A flat, greasy surface with charged edges sets a binder two tasks at once: it has to cover the apolar side chains closely, and it has to offer polar partners to the groups around them without burying a charge that finds no match. The target here, the transcriptional regulator YhcF from Staphylococcaceae, presents such a surface. It belongs to the GntR family, whose members bind DNA through a winged-helix domain. The binder is a nanobody, a single antibody domain that makes its contacts through three loops, CDR1 to CDR3. All structures and all binding outcomes below are computed by models; none has been measured.

Target sequence: MSNLLNEKMPIYEQIRNWLADQIIDETLTEDDKIPSTNEIVTYFKVNHITVSKGVTELVDEGVLYKKRGVGMFVAEGAREKLLASRRQGFVENYLKPMLEEAKKLDLSESDIQKMIDKNGSESE

Starting nanobody sequence: QVQLAESGGGLVQPGGSLRLSCSASGGTSGIVVMGWYRQAPGKQRELVASIRLILDSETNYADSVKGRFTISRDNVEKRVYLEMNNLKPEDTAVYYCNAETILKNYWGQGTQVTVSS

Predicted structure:
Amino acid sequence: MSNLLNEKMPIYEQIRNWLADQIIDETLTEDDKIPSTNEIVTYFKVNHITVSKGVTELVDEGVLYKKRGVGMFVAEGAREKLLASRRQGFVENYLKPMLEEAKKLDLSESDIQKMIDKNGSESE
Amino acid sequence: QVQLAESGGGLVQPGGSLRLSCSASGGTSGIVVMGWYRQAPGKQRELVASIRLILDSETNYADSVKGRFTISRDNVEKRVYLEMNNLKPEDTAVYYCNAETILKNYWGQGTQVTVSS
């Protein structure tokens, strides 16, 4: 039985996140056209179904919208939706696992705060 | 708009080592490949090494540097390194950081590497 914790993120999800991250960092903004499915397929050498799945998830979330026969575009409010979703998931996907590991290592809240202070970004 | 900052160039004796660093800033999430090119006087800019940052990491090296140079990436930041070992006079060039999106290429200002006795 394989250990699913060691498997890489599915390719369609990596493409989804690659597009989403460009909206979050404002490389892509409202009404910008995203790269076409063909451009993504050609550049990454990934099949159309995999690319379409990643893009469709963003459409279903209201992050992208489709203009029939033209392409896919960044929706109004897309960045806000993505940030809200990412913040909702932050507790479950990062904070809770970190705190559980901290309990295993006998780290106090004070210890964690010191680690945050030492490892926080000093460049902006 | 992506901005690239190189560091780590300099003068070194044959057989020596250098480590180049390049960091990307600005709207970096669209970057899919980063790498290093070099240009010696009177020659065309040539690929030295590249690494893919999205999907599975894949590296490419020019034949002339295989086994001597290693490209690596920071897991968190859009930053790449070029470890250059067993340097030869032929490696003397301006080394440019490159970042690729699907539609555009971005270039650093270049850093001089000189391999001389």
């Amino acid at each position: 039985m394989s250990n699913l914790l060691n498997e890489k993120m599915p390719i369609y999800e990596q493409i989804r996140n690659w597009l989403a991250d460009q909206i979050i960092d404002e490389t892509l903004t409202e009404d910008d056209k995203i790269p076409s499915t063909n451009e993504i397929v050609t550049y990454f050498k990934v099949n159309h179904i995999t690319v379409s799945k990643g893009v469709t998830e963003l459409v279903d979330e209201g992050v992208l919208y489709k203009k029939r026969g033209v392409g896919m575009f960044v929706a109004e409010g897309a960045r806000e939706k993505l940030l809200a979703s990412r913040r909702q998931g932050f507790v479950e996907n990062y904070l809770k696992p970190m705190l559980e590991e901290a309990k295993k290592l006998d780290l106090s809240e004070s210890d964690i705060q010191k680690m945050i202070d030492k490892n926080g970004s000093e460049s902006e | 708009q992506v901005q690239l900052a190189e560091s780590g160039g300099g003068l070194v004796q044959p057989g020596g080592s250098l480590r180049l660093s390049c960091s990307a800033s600005g709207g970096t999430s669209g970057i899919v490949v980063m790498g290093w090119y070099r240009q010696a006087p009177g020659k065309q800019r040539e690929l030295v090494a590249s690494i893919r940052l999205i999907l599975d990491s894949e590296t490419n090296y020019a034949d002339s540097v295989k086994g001597r140079f290693t490209i690596s990436r920071d897991n968190v930041e859009k930053r790449v390194y070029l470890e250059m070992n067993n340097l030869k006079p032929e490696d003397t060039a301006v080394y440019y950081c490159n970042a690729e999106t699907i539609l555009k290429n971005y270039w650093g200002q270049g850093t001089q590497v000189t391999v001389s006795s």

Residues are numbered sequentially along each chain as shown. On the target, W18, Y43 and F44 form the apolar centre of the site, with I11, I40 and P35 nearby. The acids D21, D25 and E39 and the base K8 supply charge around it. In the starting model, the binder's V32 (CDR1), I54 and L55 (CDR2) and I102 (CDR3) cover the apolar part. CDR1 residues G27 to G30 make hydrogen bonds along the stretch from W18 to T27, D56 pairs with K8, and E100 hydrogen-bonds to Y43. The starting nanobody is the first working design, and each mutant is compared with the working design of its moment.

## G27H, at the start of CDR1

The G27H mutant is predicted to bind about as well as the working design, which is kept. In the working design, the backbone of G27 hydrogen-bonds to the target's T27. In the mutant, the H27 side chain lies against T27 instead, while the T28 backbone bond to D25 and the D56 salt bridge with K8 disappear. The new side-chain contact perhaps offsets those losses.

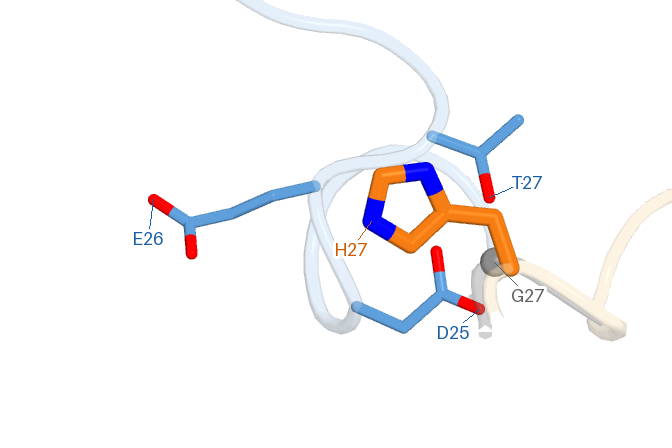
Close-up of G27H with target residues D25, E26 and T27; the old side chain is gray, the new one orange and the target blue. Only one of the repeated predictions is pictured each time, with dashes for its possible hydrogen bonds; the text follows the consensus of the predictions, so the two can differ.

## G30T, further along CDR1

G30T underperforms the working design in silico and is set aside. G30 has no side chain, and its backbone hydrogen-bonds to the target's W18. T30 touches Q22 and T27 but loses that bond, and the T28 backbone bond to D25 goes too, although S29 gains one to the backbone of Q22. The added bulk probably disturbs a closely fitted stretch of loop.

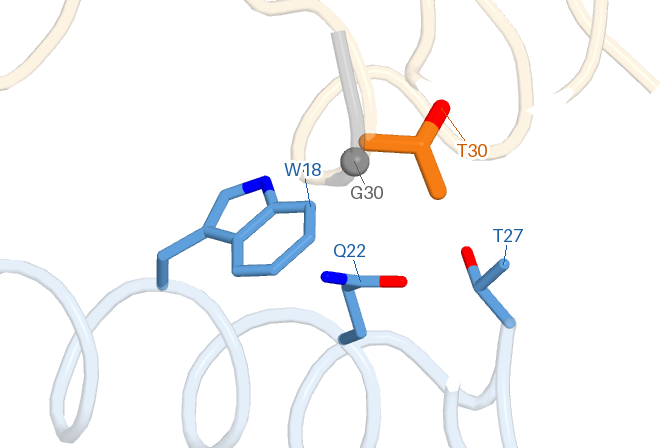
Close-up of G30T with target residues W18, Q22 and T27.

## L55Y, in CDR2

The L55Y mutation is predicted to weaken binding, so L55 stays. This leucine packs against I11, Q14 and F44 of the target, and its backbone bonds to Q14. With tyrosine, the whole modelled complex shifts: Y55 rests on V46 instead, V32 loses F44, I54 loses W18, and the binder's R52 comes near the like-charged K45. Tyrosine is probably too large and too polar for the place leucine fills.

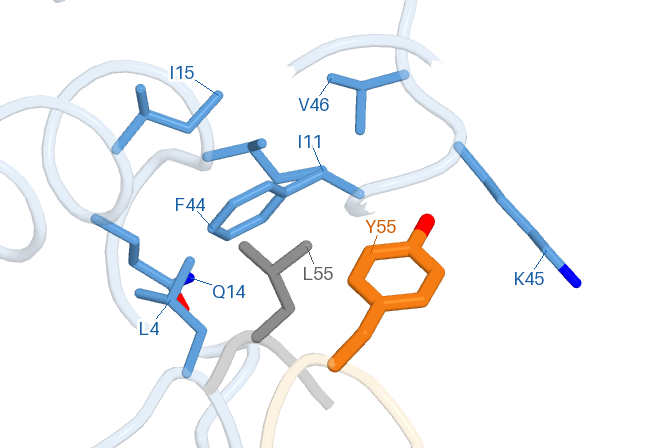
Close-up of L55Y with target residues L4, I11, Q14, I15, F44, K45 and V46.

## S29K, in the middle of CDR1

Predicted affinity falls for S29K, and the working design is unchanged. S29 is small and well bonded: its backbone reaches W18 and D25, and its side chain bonds to D25 and to the backbone of D21. K29 keeps only packing contacts with Q22 and D25. A positive charge beside acids looks attractive on paper, but here it seems not to repay the lost hydrogen bonds.

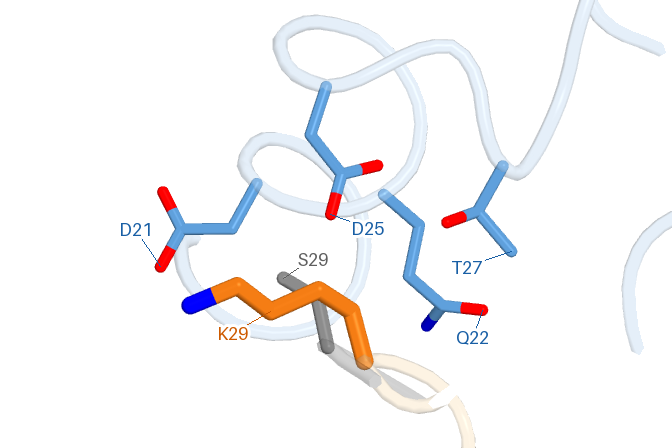
Close-up of S29K with target residues D21, Q22, D25 and T27.

## I102L, in CDR3

For I102L, predicted affinity hardly moves, and the working design keeps its isoleucine. I102 packs against the target's W18, P35, I40 and Y43; L102 touches the same residues and adds F44. The two side chains are equally greasy and similar in size, which likely explains the even result.

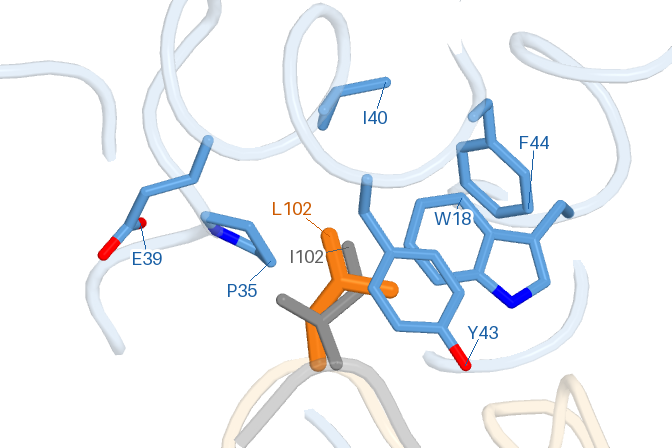
Close-up of I102L with target residues W18, P35, E39, I40, Y43 and F44.

## T28N, in CDR1

T28N matches the working design in silico and is not carried forward. Residue 28 meets the target through its backbone, which hydrogen-bonds to D25 with either side chain. The neighbouring S29 loses its bond to the backbone of D21, at no clear predicted cost. A contact made by the backbone is plausibly tolerant of a swap between small polar side chains.

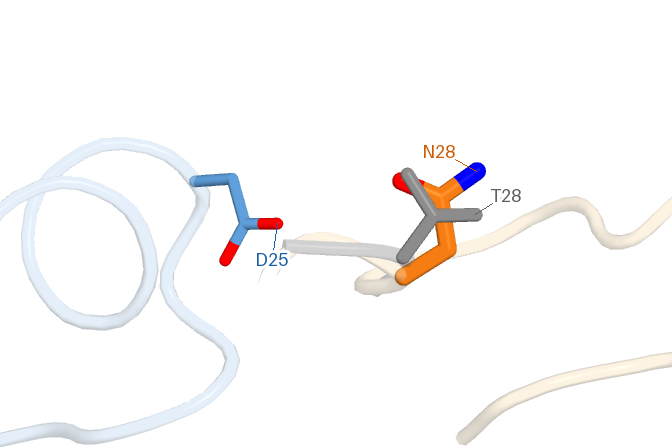
Close-up of T28N with target residue D25.

## G30D, in CDR1

The G30D mutant is predicted to bind worse than the working design, which therefore keeps its glycine. The backbone bond from G30 to W18 is the contact at stake, but the model does not place the mutant reliably enough to show what replaces it. Aspartate does bring a negative charge towards a side of the target that holds D21 and D25, so repulsion is a possible cause, though not one the contacts can confirm.

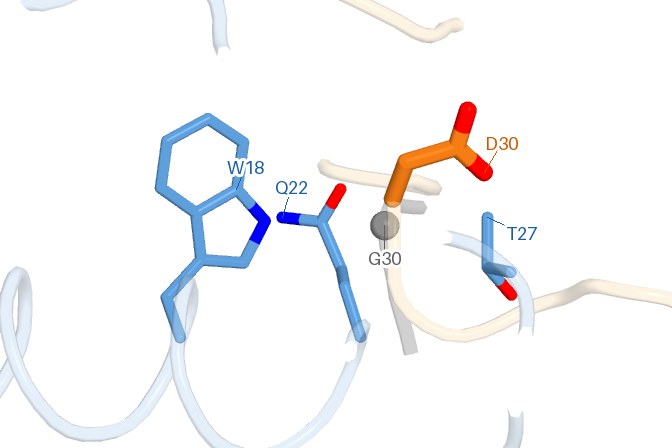
Close-up of G30D with target residues W18, Q22 and T27.

## I54L, in CDR2

I54L leaves predicted binding about where it was, and I54 is retained. Isoleucine and leucine both pack on the target's W18 and F44. Exchanging one branched apolar side chain for another of the same size appears to change little here.

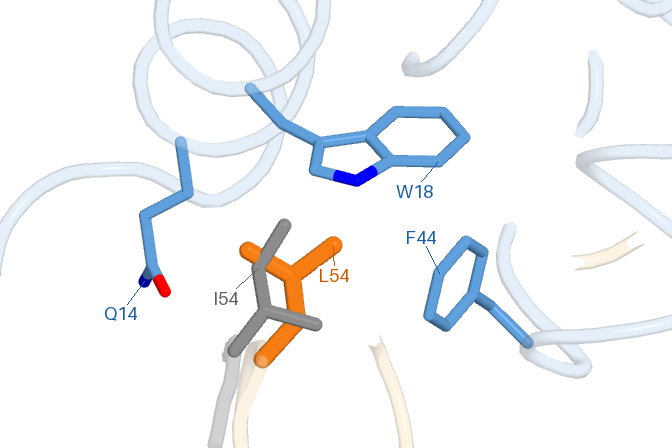
Close-up of I54L with target residues Q14, W18 and F44.

## I54F, in CDR2

The I54F mutation is predicted to strengthen binding, and the mutant becomes the new working design. F54 keeps the contacts with W18 and F44 and extends to Q14 and I15. Other contacts vanish from the model: the S29 bond to the backbone of D21, the L55 backbone bond to Q14 and the D56 salt bridge with K8. A broader aromatic side chain against an aromatic surface probably outweighs them.

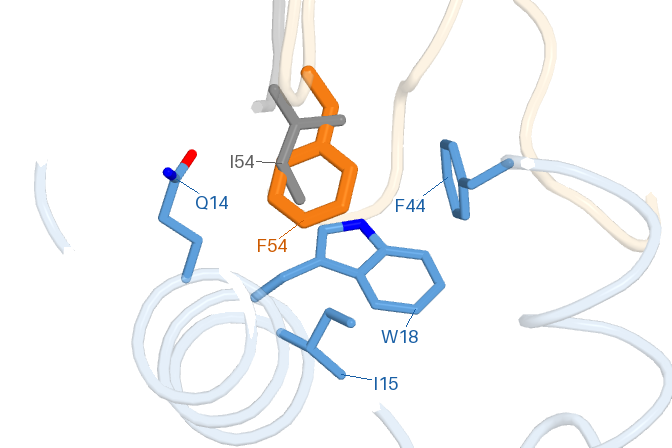
Close-up of I54F with target residues Q14, I15, W18 and F44.

## F54W, in CDR2

Enlarging the new phenylalanine, F54W is predicted to bind worse than the working design, and F54 remains. W54 still packs on Q14, I15 and F44 of the target but no longer on W18, while the binder's V33 gains contact with Y43. Tryptophan is aromatic too, so its extra size is the likelier difficulty.

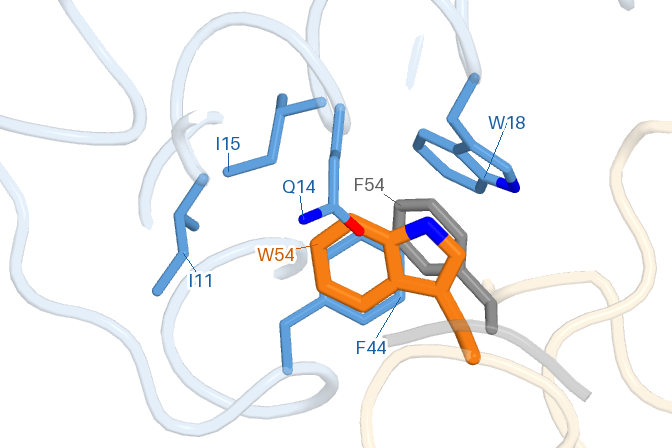
Close-up of F54W with target residues I11, Q14, I15, W18 and F44.

## L103P, in CDR3

Predicted affinity is essentially unchanged by L103P, and the working design keeps L103. The leucine packs on the target's P35. P103 makes no lasting contact, and its neighbour I102 loses I40. The leucine's apolar contact therefore seems to contribute little.

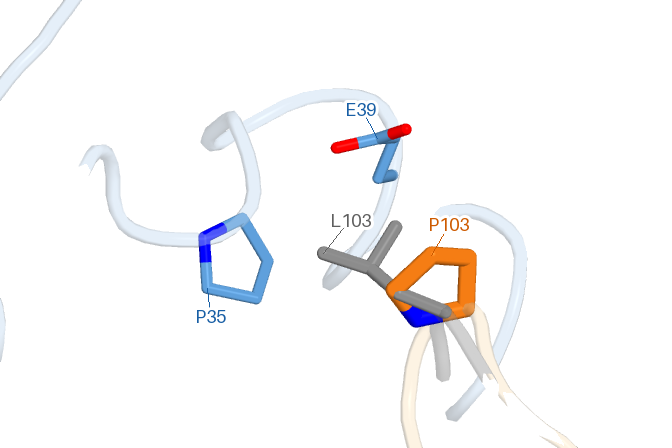
Close-up of L103P with target residues P35 and E39.

## L55A, in CDR2

With L55A, predicted affinity drops by a large margin, and L55 is kept. In the current model L55 packs on Q14 and F44. A55 is too short to hold either contact, and I102 also trades F44 for E39. Losing apolar bulk at this position is the likely cause.

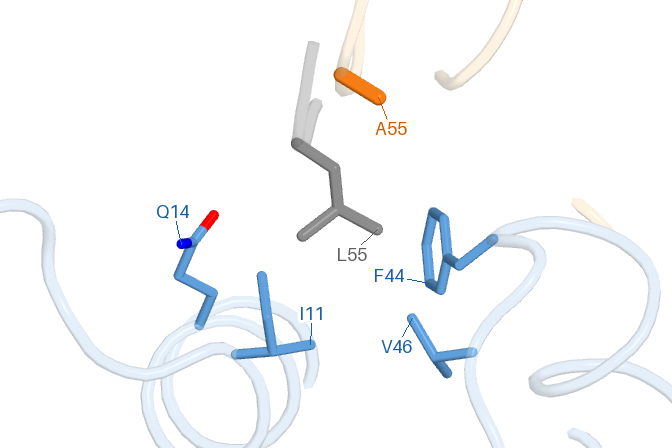
Close-up of L55A with target residues I11, Q14, F44 and V46.

## V32L, in CDR1

V32L is predicted to weaken binding, and the valine stays in the working design. Both side chains pack on W18, Y43 and F44. Around them, E100 gains packing on Y43 and I102 loses F44. These contacts do not clearly explain the result; the larger leucine may simply fit less well.

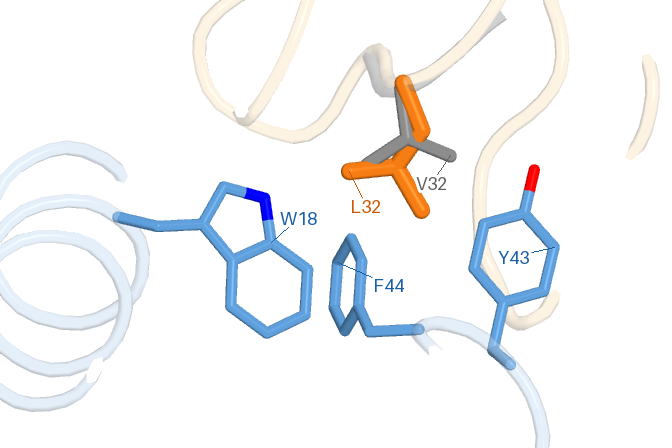
Close-up of V32L with target residues W18, Y43 and F44.

## G27E, in CDR1

The G27E mutant underperforms in silico, leaving G27 in place. The backbone bond to the target's T27 survives, and the new side chain packs on T27 and E26. That sets one negative charge beside another, and repulsion between them is the likely penalty.

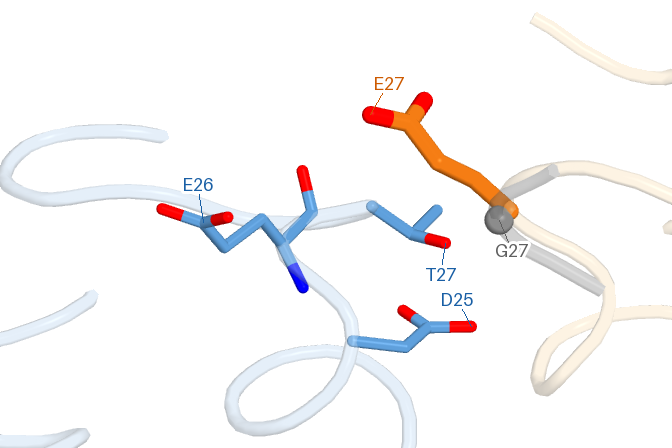
Close-up of G27E with target residues D25, E26 and T27.

## F54N, in CDR2

F54N is predicted to bind far worse than the working design and is rejected. F54 packs on Q14, I15, W18 and F44. The modelled complex moves when asparagine takes its place: N54 makes only slight contact with S2, L4 and Y43, L55 moves from Q14 and F44 to L5, and I102 loses F44. A small polar side chain presumably cannot anchor this apolar surface.

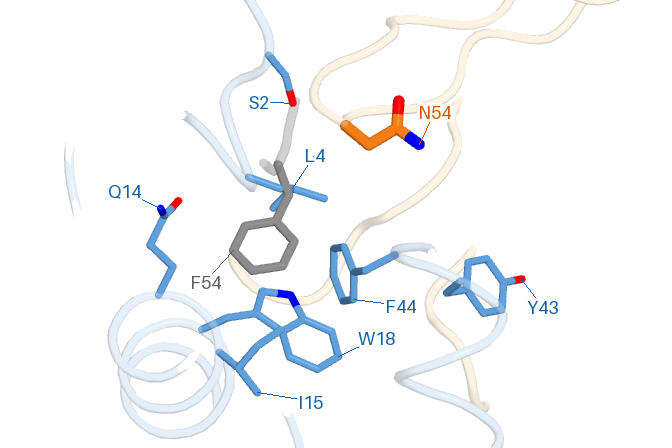
Close-up of F54N with target residues S2, L4, Q14, I15, W18, Y43 and F44.

## L103R, in CDR3

The L103R mutant outperforms the working design in silico and replaces it. L103 packs on P35 of the target. R103 keeps that contact and adds side-chain hydrogen bonds to the backbone of K33 and I34, while I102 gains E39 and loses F44. The new hydrogen bonds are the likeliest source of the predicted gain.

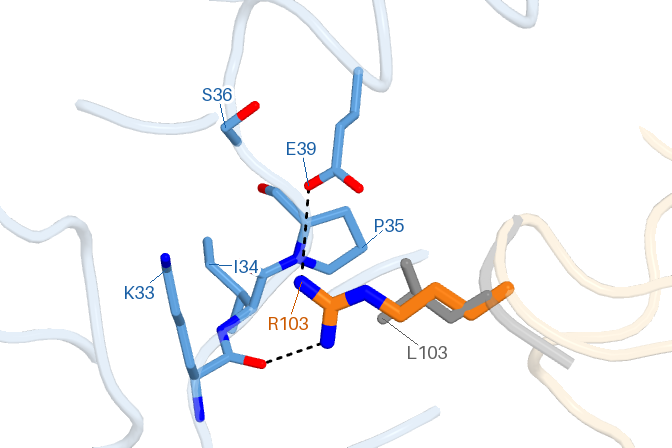
Close-up of L103R with target residues K33, I34, P35, S36 and E39.

## F54D, in CDR2

Predicted affinity falls steeply with F54D, so the working design still carries F54. D54 keeps only F44 from the phenylalanine's set of contacts. S29 gains a backbone bond to W18, and R52 gains a bond to the backbone of Y43, yet neither rescues the prediction. A charged side chain is probably costly on so apolar a surface.

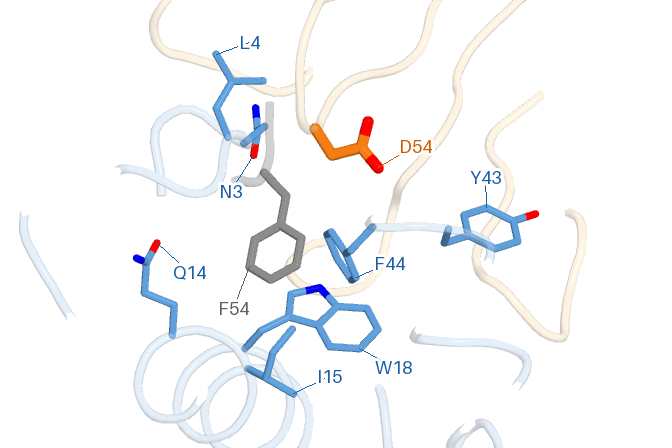
Close-up of F54D with target residues N3, L4, Q14, I15, W18, Y43 and F44.

## D56I, in CDR2

D56I is predicted to bind about as well as the working design, which keeps D56. The salt bridge between D56 and the target's K8 is present again in the current model, and I56 makes no lasting contact in its place. The bridge therefore seems to add little to predicted binding.

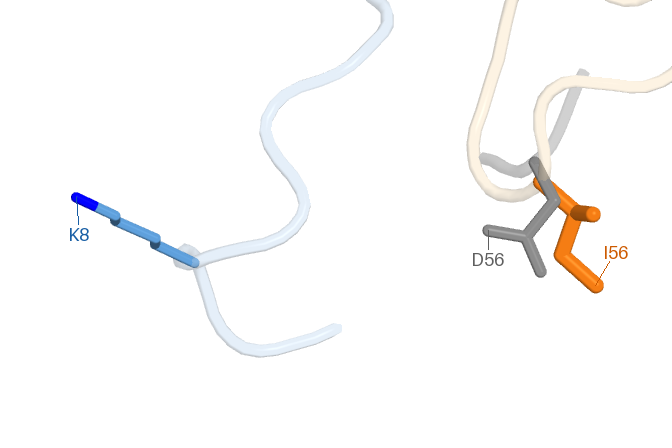
Close-up of D56I with target residue K8.

## The final design

The best design overall is I54F+L103R, and its predicted affinity is far above that of the starting nanobody. The model of its interface is only moderately confident.

Final nanobody sequence: QVQLAESGGGLVQPGGSLRLSCSASGGTSGIVVMGWYRQAPGKQRELVASIRLFLDSETNYADSVKGRFTISRDNVEKRVYLEMNNLKPEDTAVYYCNAETIRKNYWGQGTQVTVSS

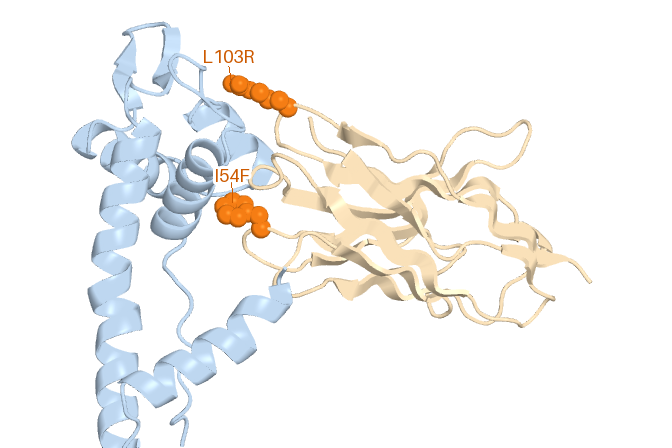
The whole final complex, with the target pale blue, the binder pale orange and the side chains that differ from the start shown as orange spheres.

## What this target wants from a binder

The predictions favor an apolar core in CDR2. Position 54 sits over W18 and F44 and does best with phenylalanine: isoleucine and leucine are weaker, tryptophan seems too large, and asparagine and aspartate are strongly disfavored. Position 55 wants leucine, since both alanine and tyrosine are predicted to bind worse. V32 and I102 complete the cover over W18 and Y43; valine is preferred to leucine at 32, while isoleucine and leucine are equivalent at 102.

CDR1 calls for small residues and backbone hydrogen bonds. Glycine is favored at 30 over threonine and aspartate, and serine at 29 over lysine. Position 28 accepts threonine or asparagine. Position 27 tolerates histidine but not glutamate, which fits a target surface that is acidic here.

At position 103, a long side chain that can hydrogen-bond to the backbone of K33 and I34 is favored; leucine and proline there are predicted to be equivalent. The salt bridge from D56 to K8 appears dispensable. What to avoid, then, is polarity or charge at position 54, lost bulk at 55, added bulk at 30, and negative charge near E26.